User: My target is bacterial inosine-5'-monophosphate dehydrogenase, or a portion of it: MKQRVPVSQIMSKELITLNPKQSLYEAEKLFKKNNIRHIPVVENLKLLGMLSYSDLLKISYADVDDSDEAEDTSVSTVMYDMFSIPQIMTKAPLTVNTETTIKEVVEILAQQSFHSIPVVDHDEIKGIVTTTDILNYLLEQY

My starting binder is a nanobody: DVQLQASGGGSVQAGGSLRLSCVASQNISDFFFMGWYRQVPGSQRERVALILNDAPVYAGSVEGRFTISRDNAKNSIYLQMNNLKPEDSAVYYCRAYTSSPYWGQGTQVTVSS

Modelled complex:
Amino acid sequence: MKQRVPVSQIMSKELITLNPKQSLYEAEKLFKKNNIRHIPVVENLKLLGMLSYSDLLKISYADVDDSDEAEDTSVSTVMYDMFSIPQIMTKAPLTVNTETTIKEVVEILAQQSFHSIPVVDHDEIKGIVTTTDILNYLLEQY
Amino acid sequence: DVQLQASGGGSVQAGGSLRLSCVASQNISDFFFMGWYRQVPGSQRERVALILNDAPVYAGSVEGRFTISRDNAKNSIYLQMNNLKPEDSAVYYCRAYTSSPYWGQGTQVTVSS
Repeated sequence: MKQRVPVSQIMSKELITLNPKQSLYEAEKLFKKNNIRHIPVVENLKLLGMLSYSDLLKISYADVDDSDEAEDTSVSTVMYDMFSIPQIMTKAPLTVNTETTIKEVVEILAQQSFHSIPVVDHDEIKGIVTTTDILNYLLEQY
Repeated sequence: DVQLQASGGGSVQAGGSLRLSCVASQNISDFFFMGWYRQVPGSQRERVALILNDAPVYAGSVEGRFTISRDNAKNSIYLQMNNLKPEDSAVYYCRAYTSSPYWGQGTQVTVSS
């Protein structure tokens, strides 16, 4: 049994990211196209925050004019022109570094009900580790 | 459950001012957004002002006249309403969102010409 495997061995290095000047409409497209729930907000390799798809859904509910047709297929975009990514993102997300072990990552994911964690060294984003990455690693051990 | 208590409504002449208050039963730093909505009888509620973190957003009809603010120490948000017009007459509702929406009871604002 391997005792200390760093998260960098299993993390996703090809990141889908947003920069802080992109629109919430662009963010929604990335969430839907890639079927993901969280996207790091990055500028010059520095992690500024995390945007979640649930943040976009919550903003759309601020518009009480939502109809049943809006509920069928998409988040209402009326509110997207009113807010920027830095205004709604989580600015101090929990992170780990490239030397953090898979065991330590699993402990965090189990306790915090998170599904992904950014991997950061010296304020630069290096990857993201997901519950799927953990499950794929476990499958390789059998 | 979140309870929201709105107050500060009343009657005022056009051009006057009012300040609405909304006190929450929980720490408002836990809310995703808070805001003010208003309703005229027979109409749907409409958004007046929201605050998310420190970013306020206003309906176009009130921009420049109304100011939303937050006081975390008092678990409160406020709506300062200046240069009031008769069309601002409505019941004003406080709203908060965490994982679900919560509404306060309304406070009546009446602006006479």

Where is the site?

Expert: It spans helices and loops, from target Asp55 to Asp66 and from Val78 to Thr90. Numbering is sequential along each chain, not an antibody scheme. All structures and outcomes here are computed rather than measured.

User: The starting nanobody has no reliable pose to show its contacts. What does changing its CDR2 asparagine 53 to arginine do to binding?

Expert: It improves predicted binding and is kept. Arg53 forms a salt bridge with target Asp55 and lies against Ile88 and Met89, hydrogen bonding to their backbone. Reaching that backbone may anchor the loop.

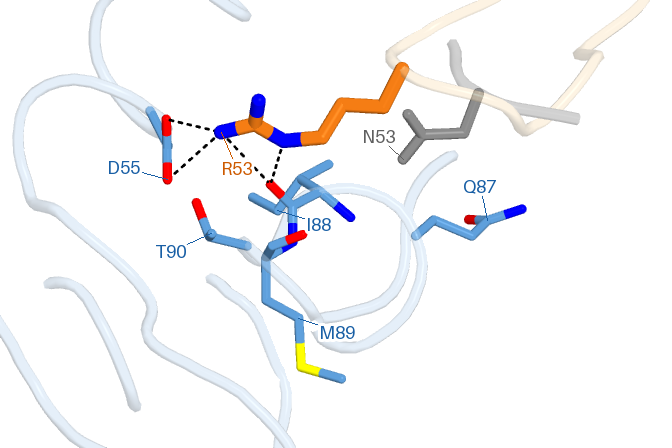
Asparagine 53 to arginine, with the old side chain gray, the new one orange, and target Asp55, Ile88, Met89 and neighbours blue. The close-ups each come from a single predicted structure, whose polar contacts are dashed; only those that persist from model to model count as bonds in the text.

User: Binder Leu52 touches target Ile59, Phe83 and Ile88. What's the verdict on leucine 52 to valine?

Expert: Favourable: modelled binding improves, so valine stays. Of those target residues it retains only Phe83, so contacts don't explain the gain. A compact hydrophobic side chain may simply fit better.

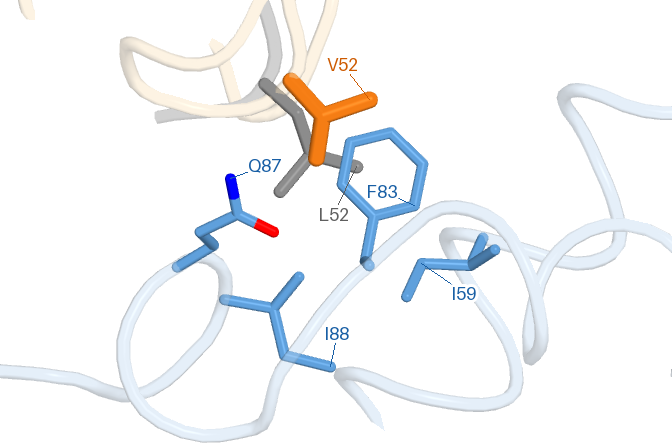
Leucine 52 to valine, with target Ile59, Phe83 and Ile88.

User: Binder Phe32 rests on target Asp55, Lys58 and Ile59, and binder Ala55 on target Phe83 and Gln87. Does phenylalanine 32 to glycine, with alanine 55 to isoleucine, give a stronger binder than the best design so far?

Expert: No, it is predicted to be far weaker, with no dependable pose. Losing the ring or crowding position 55 could be responsible; this mutant cannot separate them.

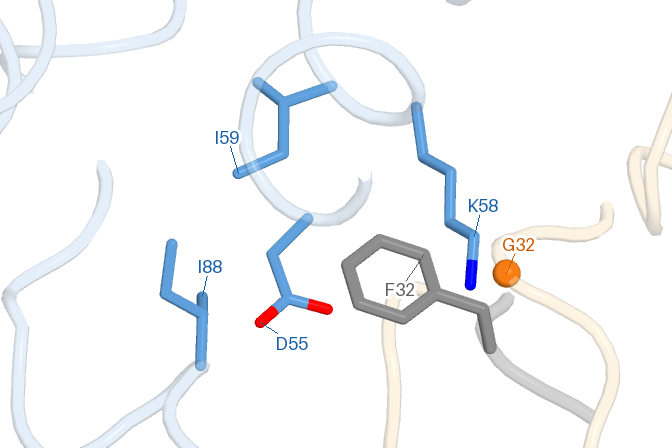
Phenylalanine 32 to glycine, with target Asp55, Lys58 and Ile59.

User: Tyr97 in CDR3 lies against target Lys58 and Tyr61. Does tyrosine 97 to phenylalanine outperform the best design so far?

Expert: No, computed binding is on par, and tyrosine stays. Phenylalanine touches the same residues, suggesting the hydroxyl adds little.

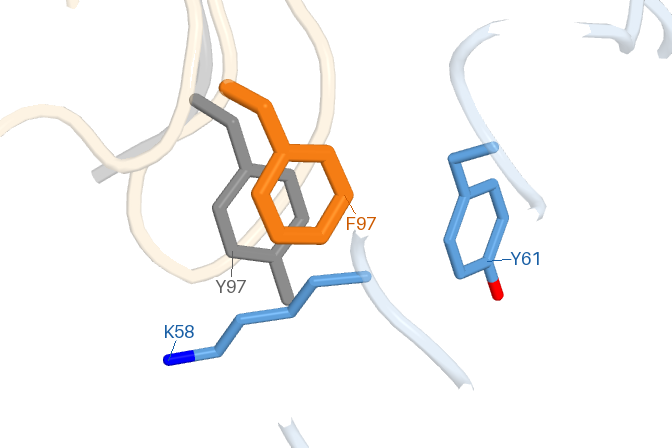
Tyrosine 97 to phenylalanine, with target Lys58 and Tyr61.

User: Binder Phe32 contacts target Asp55, Lys58 and Ile59, while binder Pro101 grazes target Tyr61. Is phenylalanine 32 to histidine, plus proline 101 to tyrosine, worth synthesizing for tighter binding?

Expert: No, it is expected to bind far worse and cannot be placed reliably. Both mutants lacking Phe32 fare badly, hinting that its hydrophobic ring matters, but each carries a second replacement.

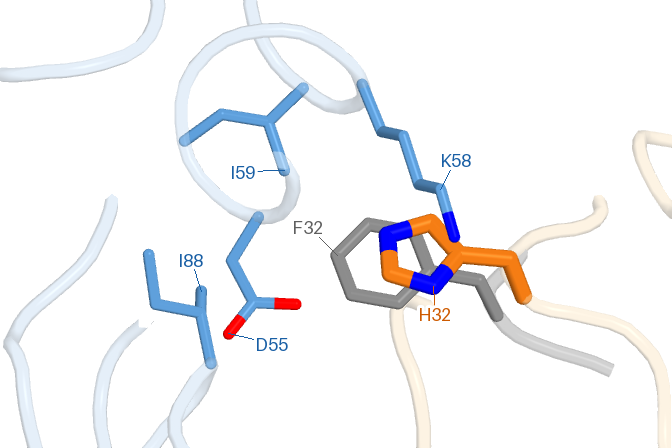
Phenylalanine 32 to histidine, with target Asp55, Lys58 and Ile59.

User: Binder Arg53 now pairs with target Asp55 and touches Ile88, bonding to its backbone. Does arginine 53 to tyrosine favour binding or disfavour it?

Expert: Disfavours it, in the prediction. Tyrosine only brushes target Gln87, Ile88 and Met89, although binder Leu50 gains contact with target Phe83. The bulky ring probably cannot reproduce arginine's polar bonds.

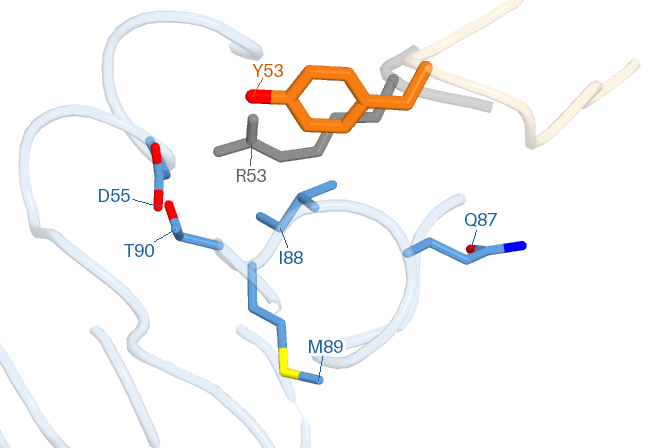
Arginine 53 to tyrosine, with target Asp55, Gln87, Ile88 and Met89.

User: Binder Val52 sits against target Phe83. Briefly, how does valine 52 to serine affect binding?

Expert: It greatly impairs predicted binding, leaving no trustworthy pose. A small polar side chain probably suits this greasy patch poorly.

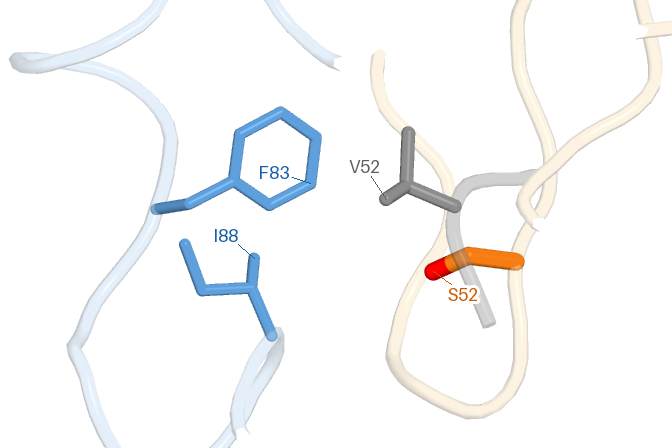
Valine 52 to serine, laid onto the earlier design's pose, with target Phe83 and Ile88.

User: Phe33 in CDR1 touches target Tyr61 and Ala62. What's the verdict on phenylalanine 33 to valine?

Expert: Unfavourable, with weaker modelled binding. Valine just skims target Lys58 and Ala62, while binder Tyr37 and Trp103 lose their packing against target Ala62 and Val64, respectively. Valine seems too short to fill the ring's space.

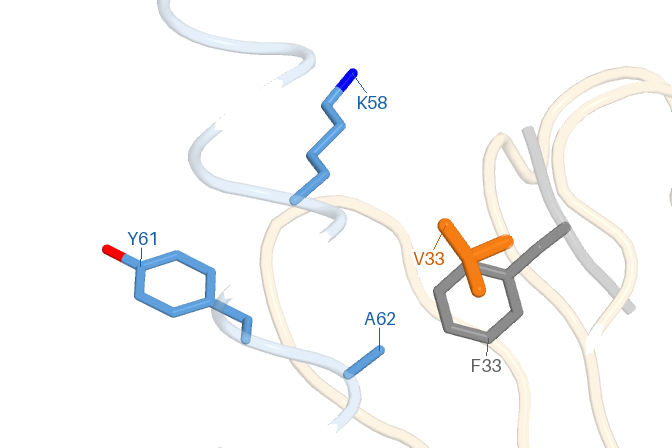
Phenylalanine 33 to valine, with target Lys58, Tyr61 and Ala62.

User: Back to binder Tyr97, against target Lys58 and Tyr61. Does tyrosine 97 to tryptophan make a stronger binder?

Expert: No, it is predicted to be equivalent and isn't kept. Tryptophan holds both contacts, while binder Phe33 loses target Tyr61. The larger ring apparently offers no net benefit.

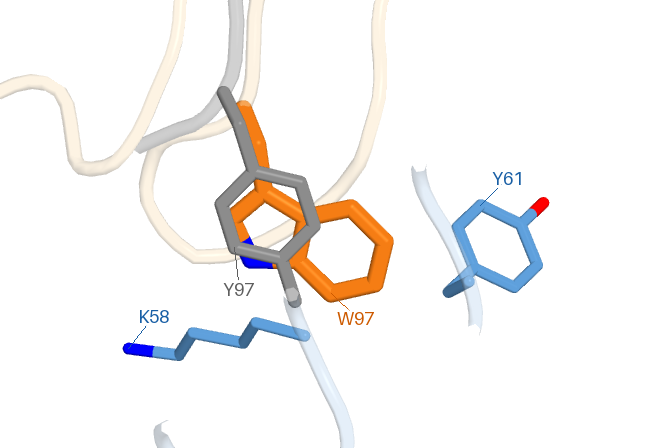
Tyrosine 97 to tryptophan, with target Lys58 and Tyr61.

User: Phenylalanine 33 to glycine removes the binder side chain touching target Tyr61 and Ala62. Is it correct to say this outperforms the best design so far?

Expert: No, it underperforms badly in the prediction, with no convincing pose. The drop exceeds valine's, suggesting that this position needs bulk, though glycine may also loosen the loop.

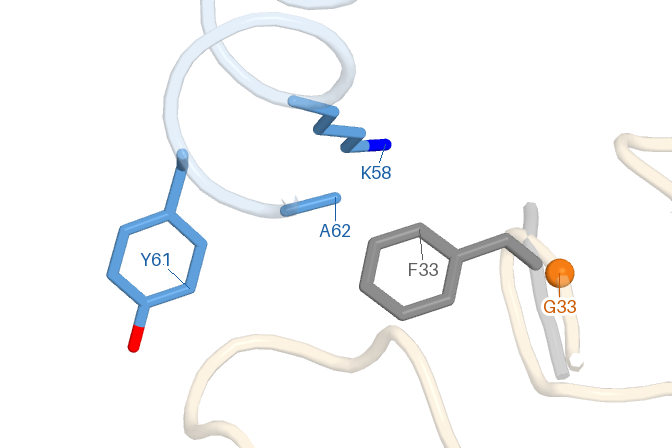
Phenylalanine 33 to glycine, with target Lys58, Tyr61 and Ala62.

User: Given binder Arg53's bonds to target Asp55 and Ile88, is arginine 53 to histidine worth synthesizing for tighter binding?

Expert: Probably not; computed binding looks unchanged, so arginine stays. Histidine loses the salt bridge but still touches target Ile88 and hydrogen bonds to its backbone. Tyrosine lacks that bond, so it may matter more than the charge.

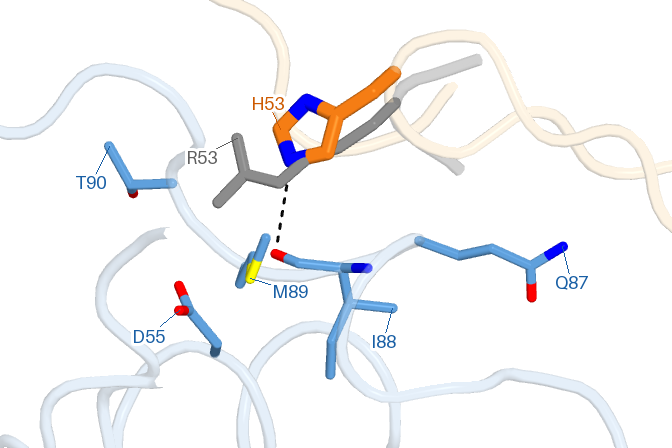
Arginine 53 to histidine, with target Asp55, Ile88 and Met89.

User: Val57 in CDR2 contacts target Met82 and Phe83. Does valine 57 to tryptophan favour binding or disfavour it?

Expert: Favours it, as modelled, and this becomes the best design so far. Tryptophan meets the same two residues, probably covering more of their hydrophobic surface. Elsewhere, binder Arg47 gains target Val64 and binder Val52 gains target Ile59, while binder Tyr37 and Trp103 stop packing against target Ala62 and Val64.

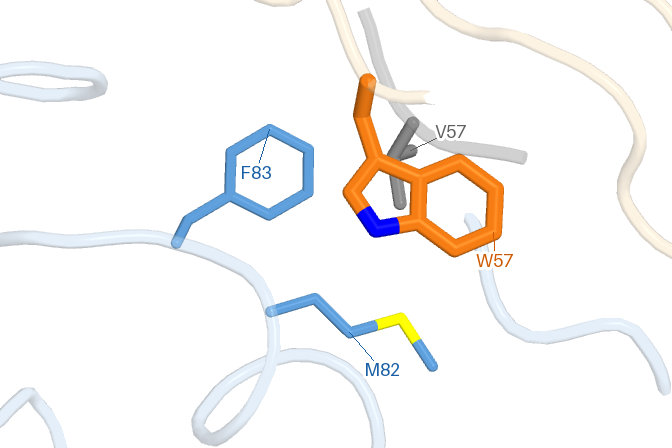
Valine 57 to tryptophan, with target Met82 and Phe83.

User: Binder Tyr97 still leans on target Lys58 and Tyr61. What does tyrosine 97 to leucine do to binding?

Expert: It has essentially no predicted effect, so tyrosine remains. Leucine keeps both partners and adds target Ala62. Binder Phe33 trades target Tyr61 for Met79, binder Arg47 trades target Val64 and Met79 for Asp63, and binder Ala55 gains target Phe83. An aromatic ring seems optional here.

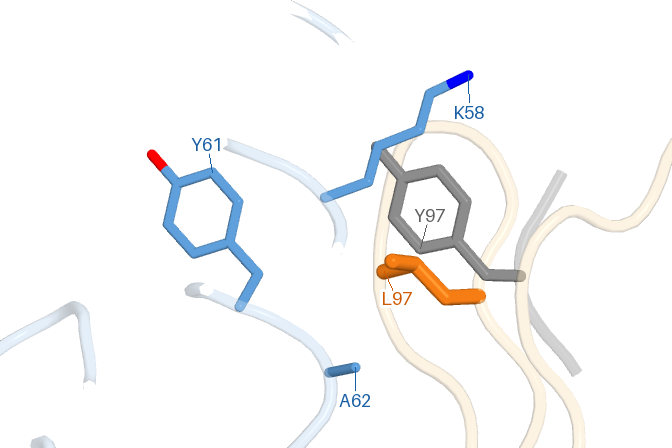
Tyrosine 97 to leucine, with target Lys58, Tyr61 and Ala62.

User: Arg95 in CDR3 hydrogen bonds to target Tyr61's backbone and forms a salt bridge with target Asp66. What's the verdict on arginine 95 to tryptophan?

Expert: Unfavourable: predicted binding weakens. Tryptophan rests on target Ala62 but makes neither bond, and binder Tyr37 loses its hydrogen bond to that alanine's backbone. Packing also shifts around binder Phe33 and Arg47. This acidic stretch probably prefers a flexible, positive hydrogen bond donor.

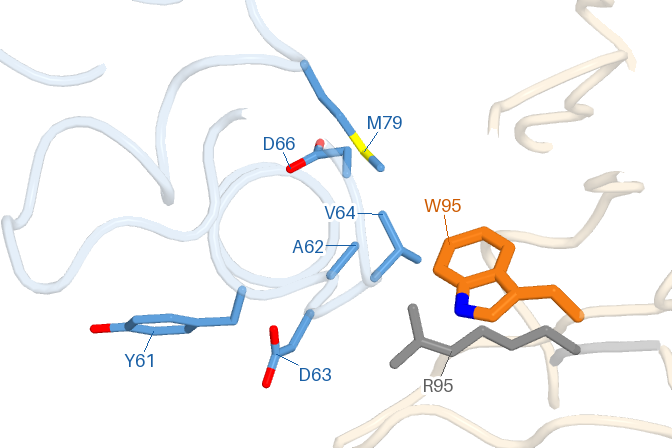
Arginine 95 to tryptophan, with target Tyr61, Ala62, Asp63 and Asp66.

User: Binder Pro56 in CDR2 and Ser100 in CDR3 make no consistent target contact. Does proline 56 to isoleucine, with serine 100 to glycine, give a stronger binder?

Expert: Yes, it is predicted to be stronger, and both replacements are kept. Neither new residue touches the target steadily, so contacts don't explain it. The loops may settle differently, but neither replacement can be credited alone.

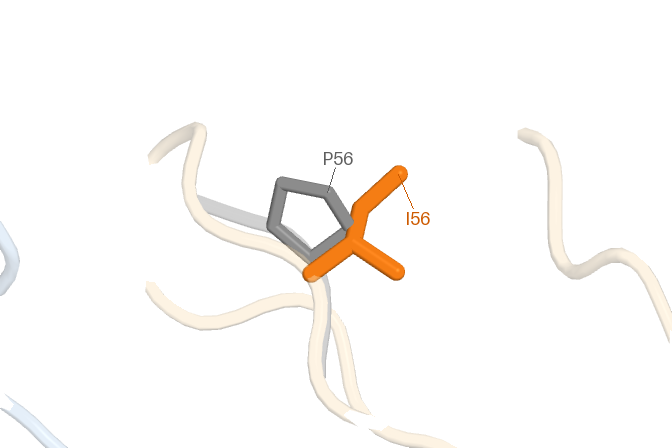
Proline 56 to isoleucine, with no target residue near enough to draw.

User: In this design, binder Phe33 still meets target Tyr61 and Ala62. Does phenylalanine 33 to alanine outperform the best design so far?

Expert: No, its computed binding is far worse. Alanine scarcely reaches target Ala62. Binder Tyr37, Arg47 and Arg95 gain contacts around target Ala62 and Asp63, but binder Arg47, Val52 and Arg53 lose their packing against target Met79, Ile59 and Ile88, respectively. The ring probably helps seat the whole interface.

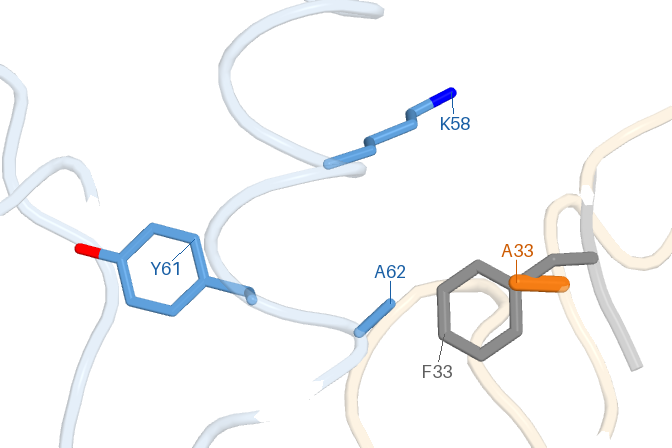
Phenylalanine 33 to alanine, with target Lys58, Tyr61 and Ala62.

User: Which design is best overall?

Expert: The one combining Val52, Arg53, Ile56, Trp57 and Gly100: DVQLQASGGGSVQAGGSLRLSCVASQNISDFFFMGWYRQVPGSQRERVALIVRDAIWYAGSVEGRFTISRDNAKNSIYLQMNNLKPEDSAVYYCRAYTSGPYWGQGTQVTVSS

It is predicted to bind far better than the start, with moderate confidence in the interface.

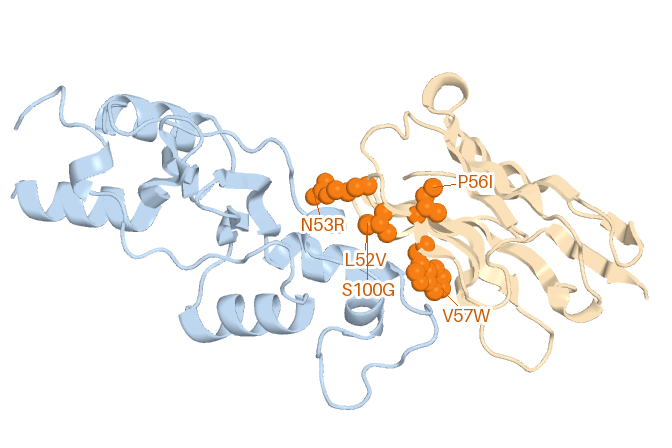
The final complex, with the target pale blue, the binder pale orange and side chains that differ from the start as orange spheres.

User: What does this target want from a binder?

Expert: The predictions favour hydrophobic cover for target Ile59, Met82 and Phe83, with a compact valine at binder position 52 and a broad tryptophan at 57. They favour binder Phe33 against target Tyr61 and Ala62, and probably binder Phe32 alongside, though it is never replaced alone.

Polar anchors complete the modelled interface. Binder position 53 does best with arginine or histidine bonding to target Ile88's backbone, and position 95 prefers arginine to tryptophan beside the target's acidic loop. Binder framework residues Tyr37 and Arg47 also bond there, but are untested. Position 97 accepts tyrosine, phenylalanine, tryptophan or leucine, while binder Ile56 and Gly100 help when introduced together.

The predictions argue against shrinking binder Phe33, putting serine at 52, or trading the backbone hydrogen bonds at 53 and 95 for bulky rings that fail to make them.